Mutating an antibody Fv against a Solirubrobacterales adenylate cyclase

The surface our antibody covers on this Solirubrobacterales adenylate cyclase is a stretch of beta strands, bordered by loops and helices. It mixes exposed hydrophobic side chains with charged ones, many of them arginines. All the structures and binding effects we will discuss come from calculation, and none from experiment.

Here is the target: MQSSATIGEATQIRNVEIKARDPDPPRTLEAALAVGEDQGVLVQRDTYFHAVKGRLKLREIEGSAAELIAYDRADLSGPKVSVYRRVPVLDPAEMIGALGDALGVRTVVEKRRRLVLWRNVRIHLDEVARLGRFVELEAVAATSGGLEAEREKVQELRGRLGIEDDRLLIARGYAELLGA

And here is the starting antibody: VH: EVQLQESGPSLVKPSQTLSLTCSVTGDSITRAIWSWIRKFPGNKLEYMGYIDADGFTDYHPSLKSRISITRDTSKNQYYLQLNSVTTEDTATYYCARSDMYYWGQGTSVTVSS VL: DIVLTQSPATLSVTPGDSVSLSCRASQSVSRFSHWYQQKSHESPRLLIKYAFALESGIPSRFSGSGSGTDFTLSINSVETEDFGMYFCQQLYWDSVTFGGGTKLEIK

This is the structural model for those sequences.
Amino acid sequence: MQSSATIGEATQIRNVEIKARDPDPPRTLEAALAVGEDQGVLVQRDTYFHAVKGRLKLREIEGSAAELIAYDRADLSGPKVSVYRRVPVLDPAEMIGALGDALGVRTVVEKRRRLVLWRNVRIHLDEVARLGRFVELEAVAATSGGLEAEREKVQELRGRLGIEDDRLLIARGYAELLGA
Amino acid sequence: EVQLQESGPSLVKPSQTLSLTCSVTGDSITRAIWSWIRKFPGNKLEYMGYIDADGFTDYHPSLKSRISITRDTSKNQYYLQLNSVTTEDTATYYCARSDMYYWGQGTSVTVSS
Amino acid sequence: DIVLTQSPATLSVTPGDSVSLSCRASQSVSRFSHWYQQKSHESPRLLIKYAFALESGIPSRFSGSGSGTDFTLSINSVETEDFGMYFCQQLYWDSVTFGGGTKLEIK
């Protein structure tokens, strides 16, 4: 789920990304900090609602304004056009209530995410409520050219972070893993 | 519609292993988190643990030394094994999907000599 | 462990009464609290998730509120089918615990 936020506009994002279970979180963190620049830890809570088209969630980030995020096809097989809209929300409790009453709540995903940046790759070290620990790697491509360099960067990082075992890879989003 | 059904013995002797099966229809056990919960006499519910879509497990700390949750994806079943039972393990055992919307009917297990 | 304390243990009412059931957590669980009904010889039935969200198929006379440590299940105008046990549950992060239950019974 991508990349630079576009307020009110559809954005095509080209990236290579993986999500893996984190087999040794203290070691993975140490390795990530050795290769990239720490951007800090965010605590975020995503409340997912049922939607007729695409996906709809309200994201609350500790210390920041909440956002309503509508997006489509973000999880389809690799680097695809991701159309999403971010709308600032001043009263997240009331918005969650209104949308929950109208649409129903699918699930709530709460996580503590550390972002470490290495070149054009976002390393997400996630602790996810009810699910455990995960690593996401997202290599964001330039607007032109192929994705071979990005795939190579992702594979290099898997080795450096100790997550090269393919059995660690998961394809589903956190909401799906919670059974939503 | 998703359905869960527990099966296994209704009577187990102290120090033995309690083994229960949850049979799931209407959903694949590789798509969600699947749990075991038990209800003691006196209506106290205890969450025992889960197995997730990828086969990873986590257990209530008080049970960790003697509980095992496993699965057979070809049969769409998951299992509870609780070792070294005592009379305090007498309860109705439920399997449930993690969203807690779908529960089995429950199976009553008495631990008695 | 996060302990959930439900009160009262038993609530005796006449159909038509409106009631509130309390669930108090020993530490904050944010909005990660669910409510279940369990009638005799039945499995638990999810009523409310995430403190407030009514499950599909549950009558609108049920509602939930609260956040943090204090949660309430309200039943507006109890019907005869509502008698039974009510449990709260928390599922904050790696912990899942249930309250001791409130028995709703006919007066």

Antibody residues carry H: for the heavy chain or L: for the light chain, numbered sequentially along each. Target residues have no prefix. Each step is made on the running best and compared with it.

We begin with H:Y50H and L:A53N together. H:Tyr50, in CDR-H2, only grazes Arg130, while L:Ala53, in CDR-L2, rests against Val105. The pair is predicted to be neutral, so we keep the starting design. The histidine stays as marginal as the tyrosine. The asparagine keeps Val105 and adds a hydrogen bond to the Ile96 backbone, but losses elsewhere, including a salt bridge from L:Arg31 to Glu60, may offset that.

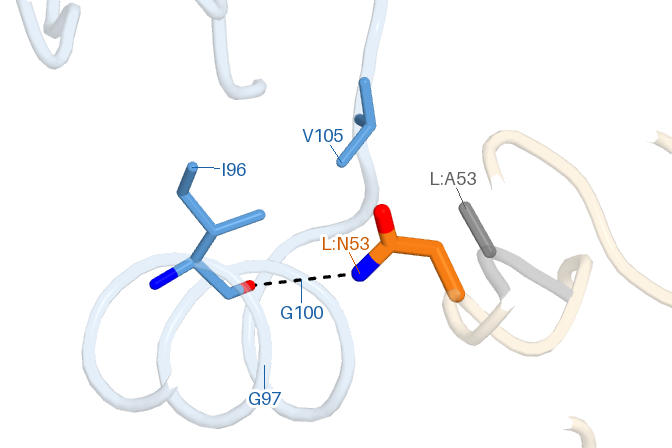
L:A53N beside Ile96 and Val105, with the old side chain gray, the new one orange and target residues blue. The close-ups each come from a single predicted structure, whose polar contacts are dashed; the description keeps to bonds found in a majority of the models.

Next, L:A53T changes the same alanine against Val105, this time alone. The calculation strongly disfavors it. Threonine still touches Val105, but neighboring L:Phe52 loses Gly97 and H:Ile33 loses Leu131. Since asparagine seems tolerated, the trouble may be threonine's branch at the beta carbon, which puts bulk close to the backbone.

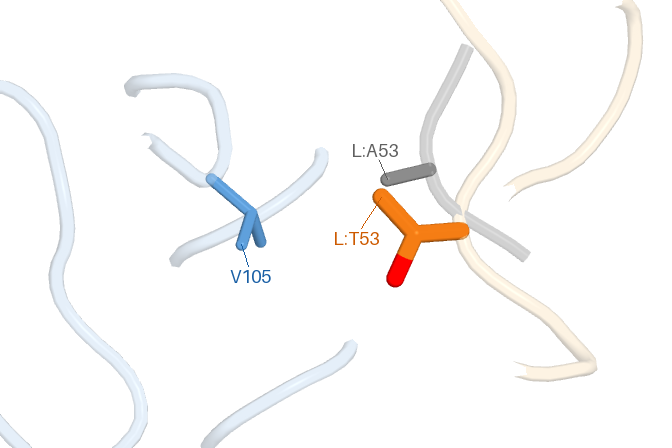
L:A53T next to Val105.

Step three combines H:D99Y with L:Y50T. H:Asp99, in CDR-H3, brushes Leu178 and Gly179. L:Tyr50, in CDR-L2, lies across Val105, Thr107 and Val108, hydrogen bonding to Thr107 and the Val108 backbone. This variant is far less likely to bind, by the model, and cannot be placed reliably on the target. Threonine is probably too short to replace the light-chain tyrosine, though the new ring in CDR-H3 could also be responsible.

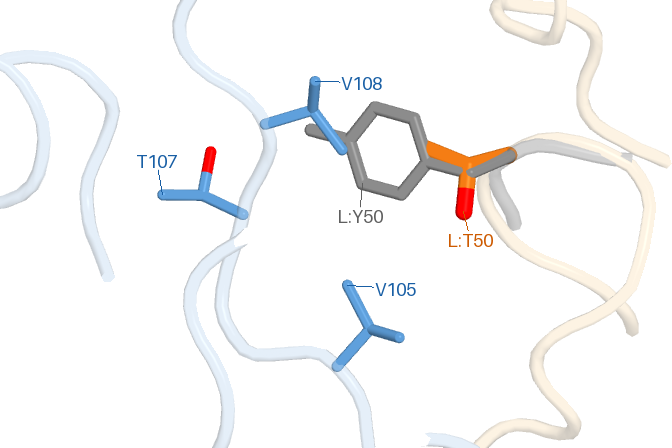
L:Y50T laid onto the earlier design's pose, with Val105, Thr107 and Val108.

Now take H:Y50F with L:Y92D. Both tyrosines make only glancing contact, H:Tyr50 with Arg130 and L:Tyr92, in CDR-L3, with Glu110. The combination is predicted to be highly deleterious, and no dependable complex emerges. An aspartate near Glu110 might be repelled, but we cannot separate that from the loss of the heavy-chain hydroxyl.

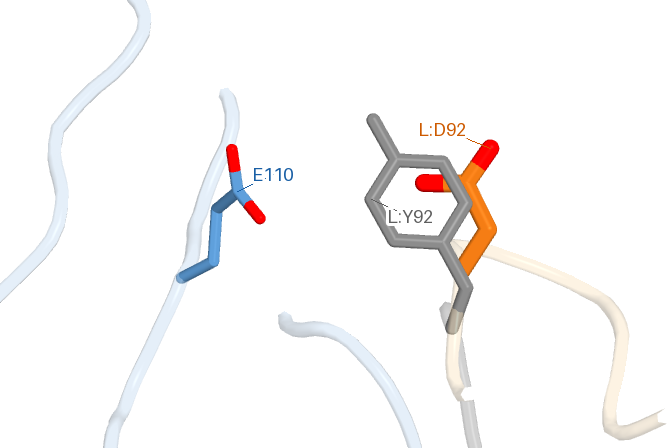
L:Y92D near Glu110.

In CDR-H1, H:R31S shortens an arginine that leans on Arg172. Predicted binding is essentially unchanged, and the mutation is not kept. Serine hardly reaches Arg172 or Glu176, and the other contacts hold, suggesting that this meeting of like charges contributes little overall.

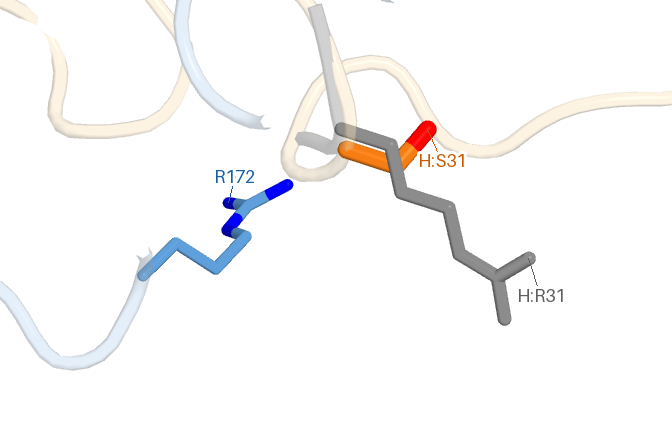
H:R31S beside Arg172.

Step six is L:V96Y, at a CDR-L3 valine just within reach of Arg130. It is strongly disfavored by the calculation, which no longer settles on a binding geometry. This part of the loop usually lies where the heavy and light chains meet, so there may be no room for a ring.

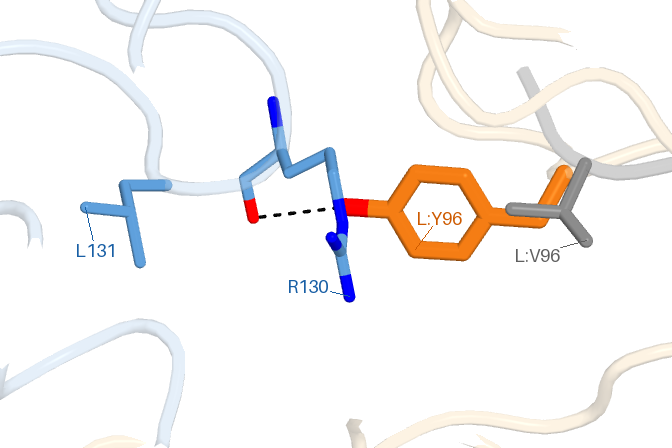
L:V96Y with Arg130 and Leu131.

Back in CDR-L2, L:F52L replaces a phenylalanine that covers Ile96, Gly97 and Gly100 on a target helix, along with Val105. The variant is predicted to bind much more weakly, and its placement is uncertain. Glycines leave a flat patch on a helix, and an aromatic ring plausibly covers it better than a branched leucine can.

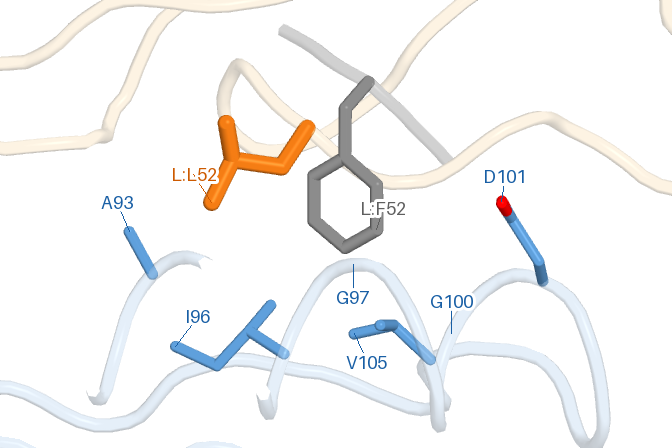
L:F52L among Ile96, Gly97, Gly100 and Val105.

Still working from the starting design, we come to H:D99E with L:S30R. The aspartate sits at the fringe of Leu178 and Gly179, and L:Ser30, in CDR-L1, hydrogen bonds to Arg45. The calculation favors this pair, and it becomes the running best. Glutamate, longer by a methylene, forms a salt bridge with Arg130, hydrogen bonds to Thr107 and contacts Leu178. The new arginine lies against Arg45 despite their like charges. The glutamate's reach looks the likelier source of the gain, but this step alone cannot tell us.

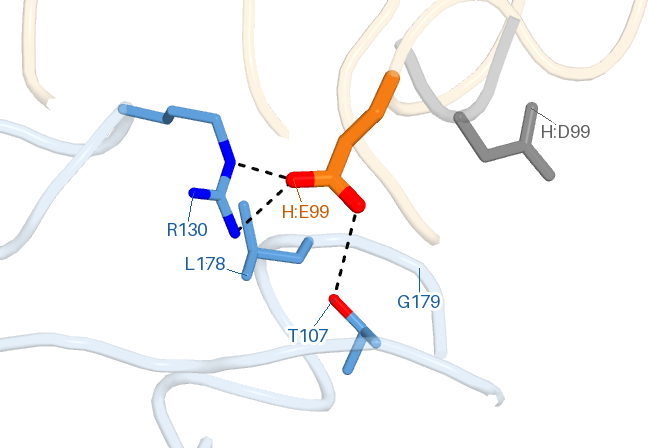
H:D99E with Thr107, Arg130, Leu178 and Gly179.

On that background, H:I33L changes a CDR-H1 isoleucine that now rests on Leu178. This is predicted to be beneficial, and we carry it forward too. Leucine keeps that contact and adds a hydrogen bond between its own backbone and that of Leu178. H:Ala53 settles against Arg172 and Leu177, and framework H:Tyr47 hydrogen bonds to Arg130, although H:Glu99 lets go of Thr107. Moving the branch away from the backbone may let the heavy chain fit more closely against this helix.

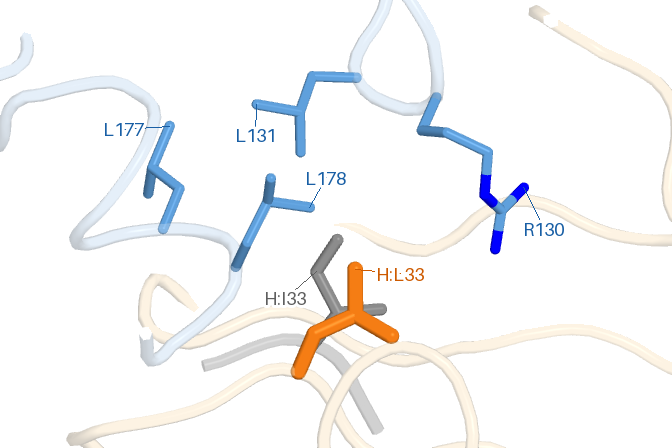
H:I33L with Arg130, Leu131, Leu177 and Leu178.

Step ten tries L:A53T on the new running best, where the alanine still touches Val105. By the model, binding becomes far less likely. Threonine now contacts Gly104 instead, and the distant hydrogen bonds of H:Leu33 and H:Tyr47 disappear. Seeing this outcome on both backgrounds suggests that a beta branch here disturbs how the whole antibody sits.

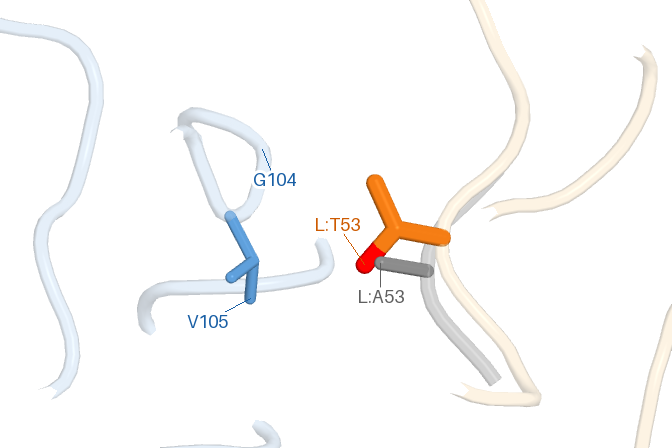
L:A53T beside Gly104 and Val105.

Next come H:M100H, in CDR-H3, and L:L91D, in CDR-L3. Both original residues lie at the edge of Arg130. Together the mutations are predicted to weaken binding. The histidine finds no consistent partner, while the aspartate forms a salt bridge with Arg130. Meanwhile H:Leu33 loses its backbone bond, and H:Ala53 leaves Arg172 and Leu177, which may outweigh the new charge pair.

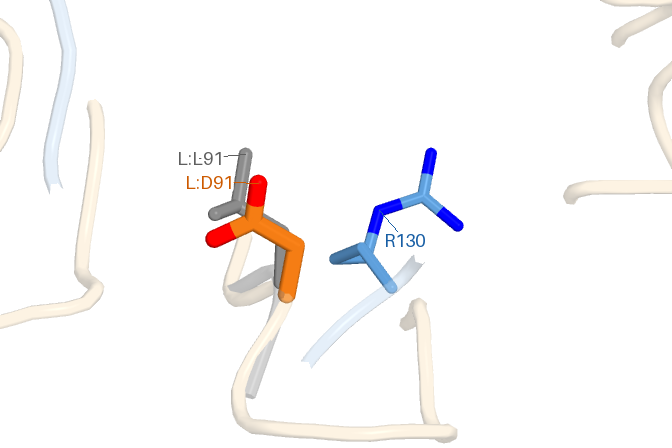
L:L91D, from the double mutation, with Arg130.

What about L:L91D alone, replacing only the leucine that skims Arg130? It is also disfavored by the calculation, so the histidine is not needed for a loss. The salt bridge forms again, but H:Leu33 comes off Leu178. Arg130 already has a partner in H:Glu99, and another acid may attract it at the expense of the heavy chain's fit.

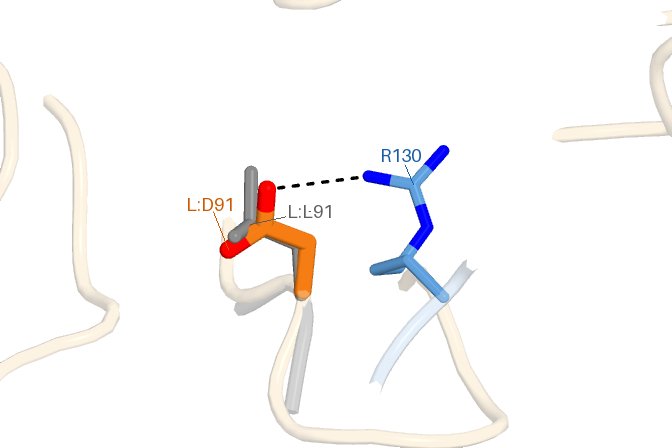
L:L91D, as a single mutation, with Arg130.

Step thirteen, L:R31I, replaces a CDR-L1 arginine that in the running best only brushes Ile96. The mutation is predicted to be deleterious. Isoleucine does nestle against Arg45 and Val108, but the hydrogen bonds from H:Leu33 to Leu178 and H:Tyr47 to Arg130 are lost. Local packing seems to be gained at a cost across the interface.

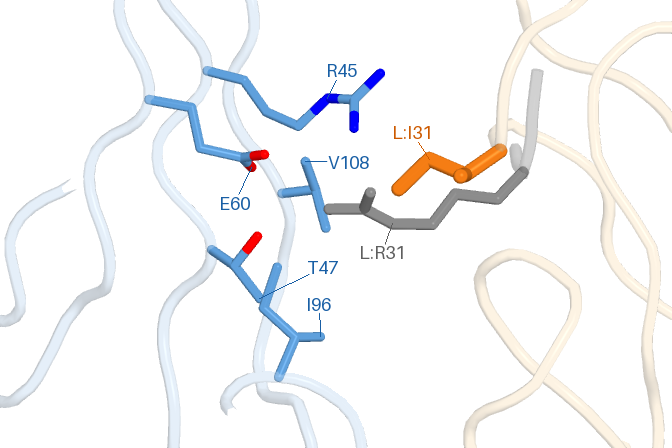
L:R31I among Arg45, Glu60, Ile96 and Val108.

With H:F56Y, we add a hydroxyl to a CDR-H2 ring that lies against Arg21. The calculation is indifferent, and the running best stands. Tyrosine meets Arg21 as phenylalanine does, so the shared ring presumably supplies the contact.

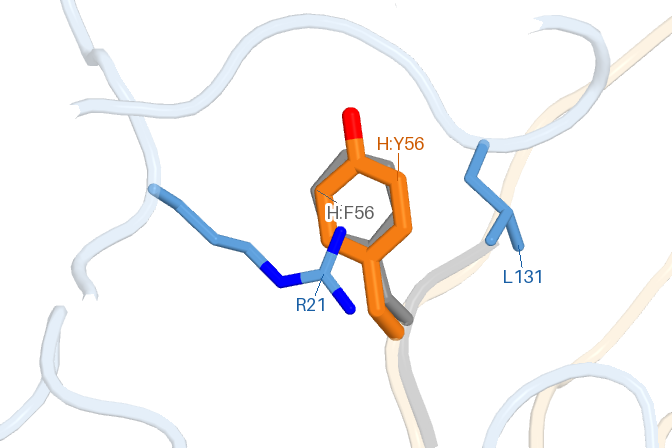
H:F56Y with Arg21 and Leu131.

Now H:E99G is paired with L:R31I, changing the glutamate that bridges to Arg130 and the arginine near Ile96. This design is predicted to bind far more weakly. Isoleucine again contacts Arg45 and Val108, while glycine makes only faint contact with Arg106, Leu178 and Gly179. Because the drop exceeds that of L:R31I alone, the glycine probably adds to the damage, through the missing salt bridge or a looser loop.

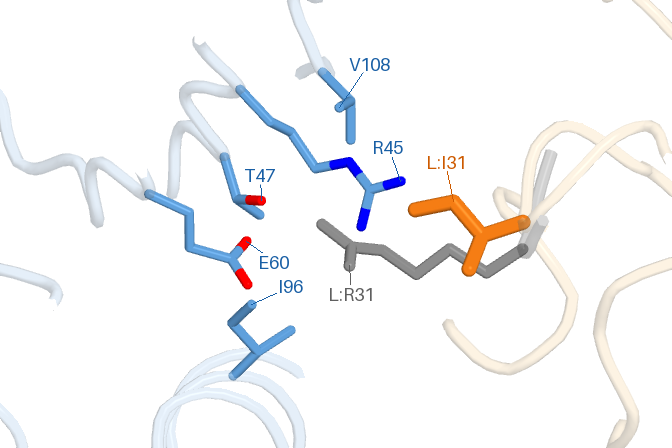
L:R31I, from the double mutation, with Arg45, Ile96 and Val108.

H:E99D shortens that same partner of Arg130 back to aspartate, keeping its charge. The reversion is less likely to bind, by the model. Aspartate merely grazes Gly179, and the salt bridge goes, along with the hydrogen bonds of H:Leu33 and H:Tyr47. Here the position is tested alone, and the result suggests that the charge needs glutamate's length to reach Arg130.

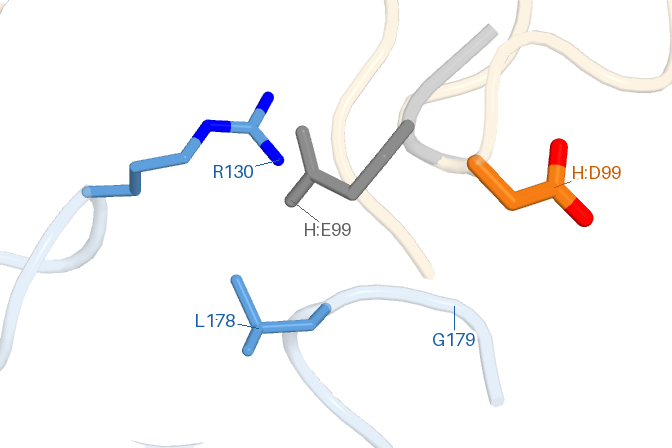
H:E99D with Arg130, Leu178 and Gly179.

The best design overall is therefore the one from step nine, carrying H:I33L, H:D99E and L:S30R. It is predicted to bind much more tightly than the start, with a confidently modelled interface.

Here is its sequence: VH: EVQLQESGPSLVKPSQTLSLTCSVTGDSITRALWSWIRKFPGNKLEYMGYIDADGFTDYHPSLKSRISITRDTSKNQYYLQLNSVTTEDTATYYCARSEMYYWGQGTSVTVSS VL: DIVLTQSPATLSVTPGDSVSLSCRASQSVRRFSHWYQQKSHESPRLLIKYAFALESGIPSRFSGSGSGTDFTLSINSVETEDFGMYFCQQLYWDSVTFGGGTKLEIK

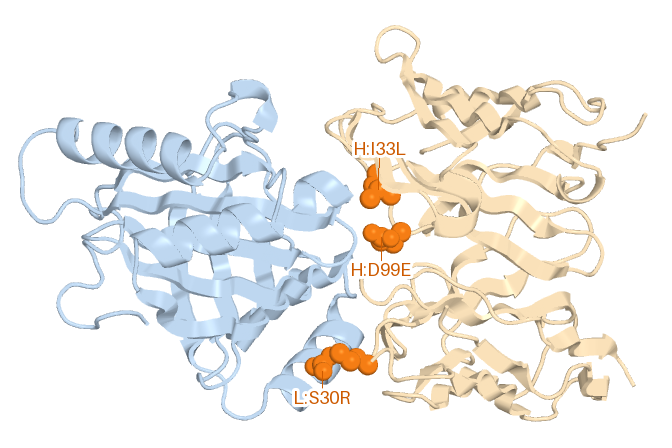
The whole final complex, with the target pale blue, the binder pale orange and side chains that differ from the start as orange spheres.

So what does this target want from a binder? On the light chain, the predictions favor aromatic side chains: L:Phe52 on the helix at Gly97 and Gly100, and L:Tyr50 along Val105, Thr107 and Val108. L:Phe32 and L:Trp93 cover the strands around Glu110, though no step tests them. On the heavy chain, they favor leucine at H:33 against Leu178 and a long acidic side chain at H:99 for Arg130. H:Asp52 and H:Asp54, also untested, pair with Arg21 and Arg172, and either phenylalanine or tyrosine serves at H:56. L:Arg30 reaches Glu110 in the final model, but its own contribution is unresolved.

The predictions argue against threonine at L:53, leucine at L:52, tyrosine at L:96, aspartate at L:91 and isoleucine at L:31. Above all, they favor preserving the heavy chain's fit around Leu178 and Arg130 over adding an attractive contact that disturbs it.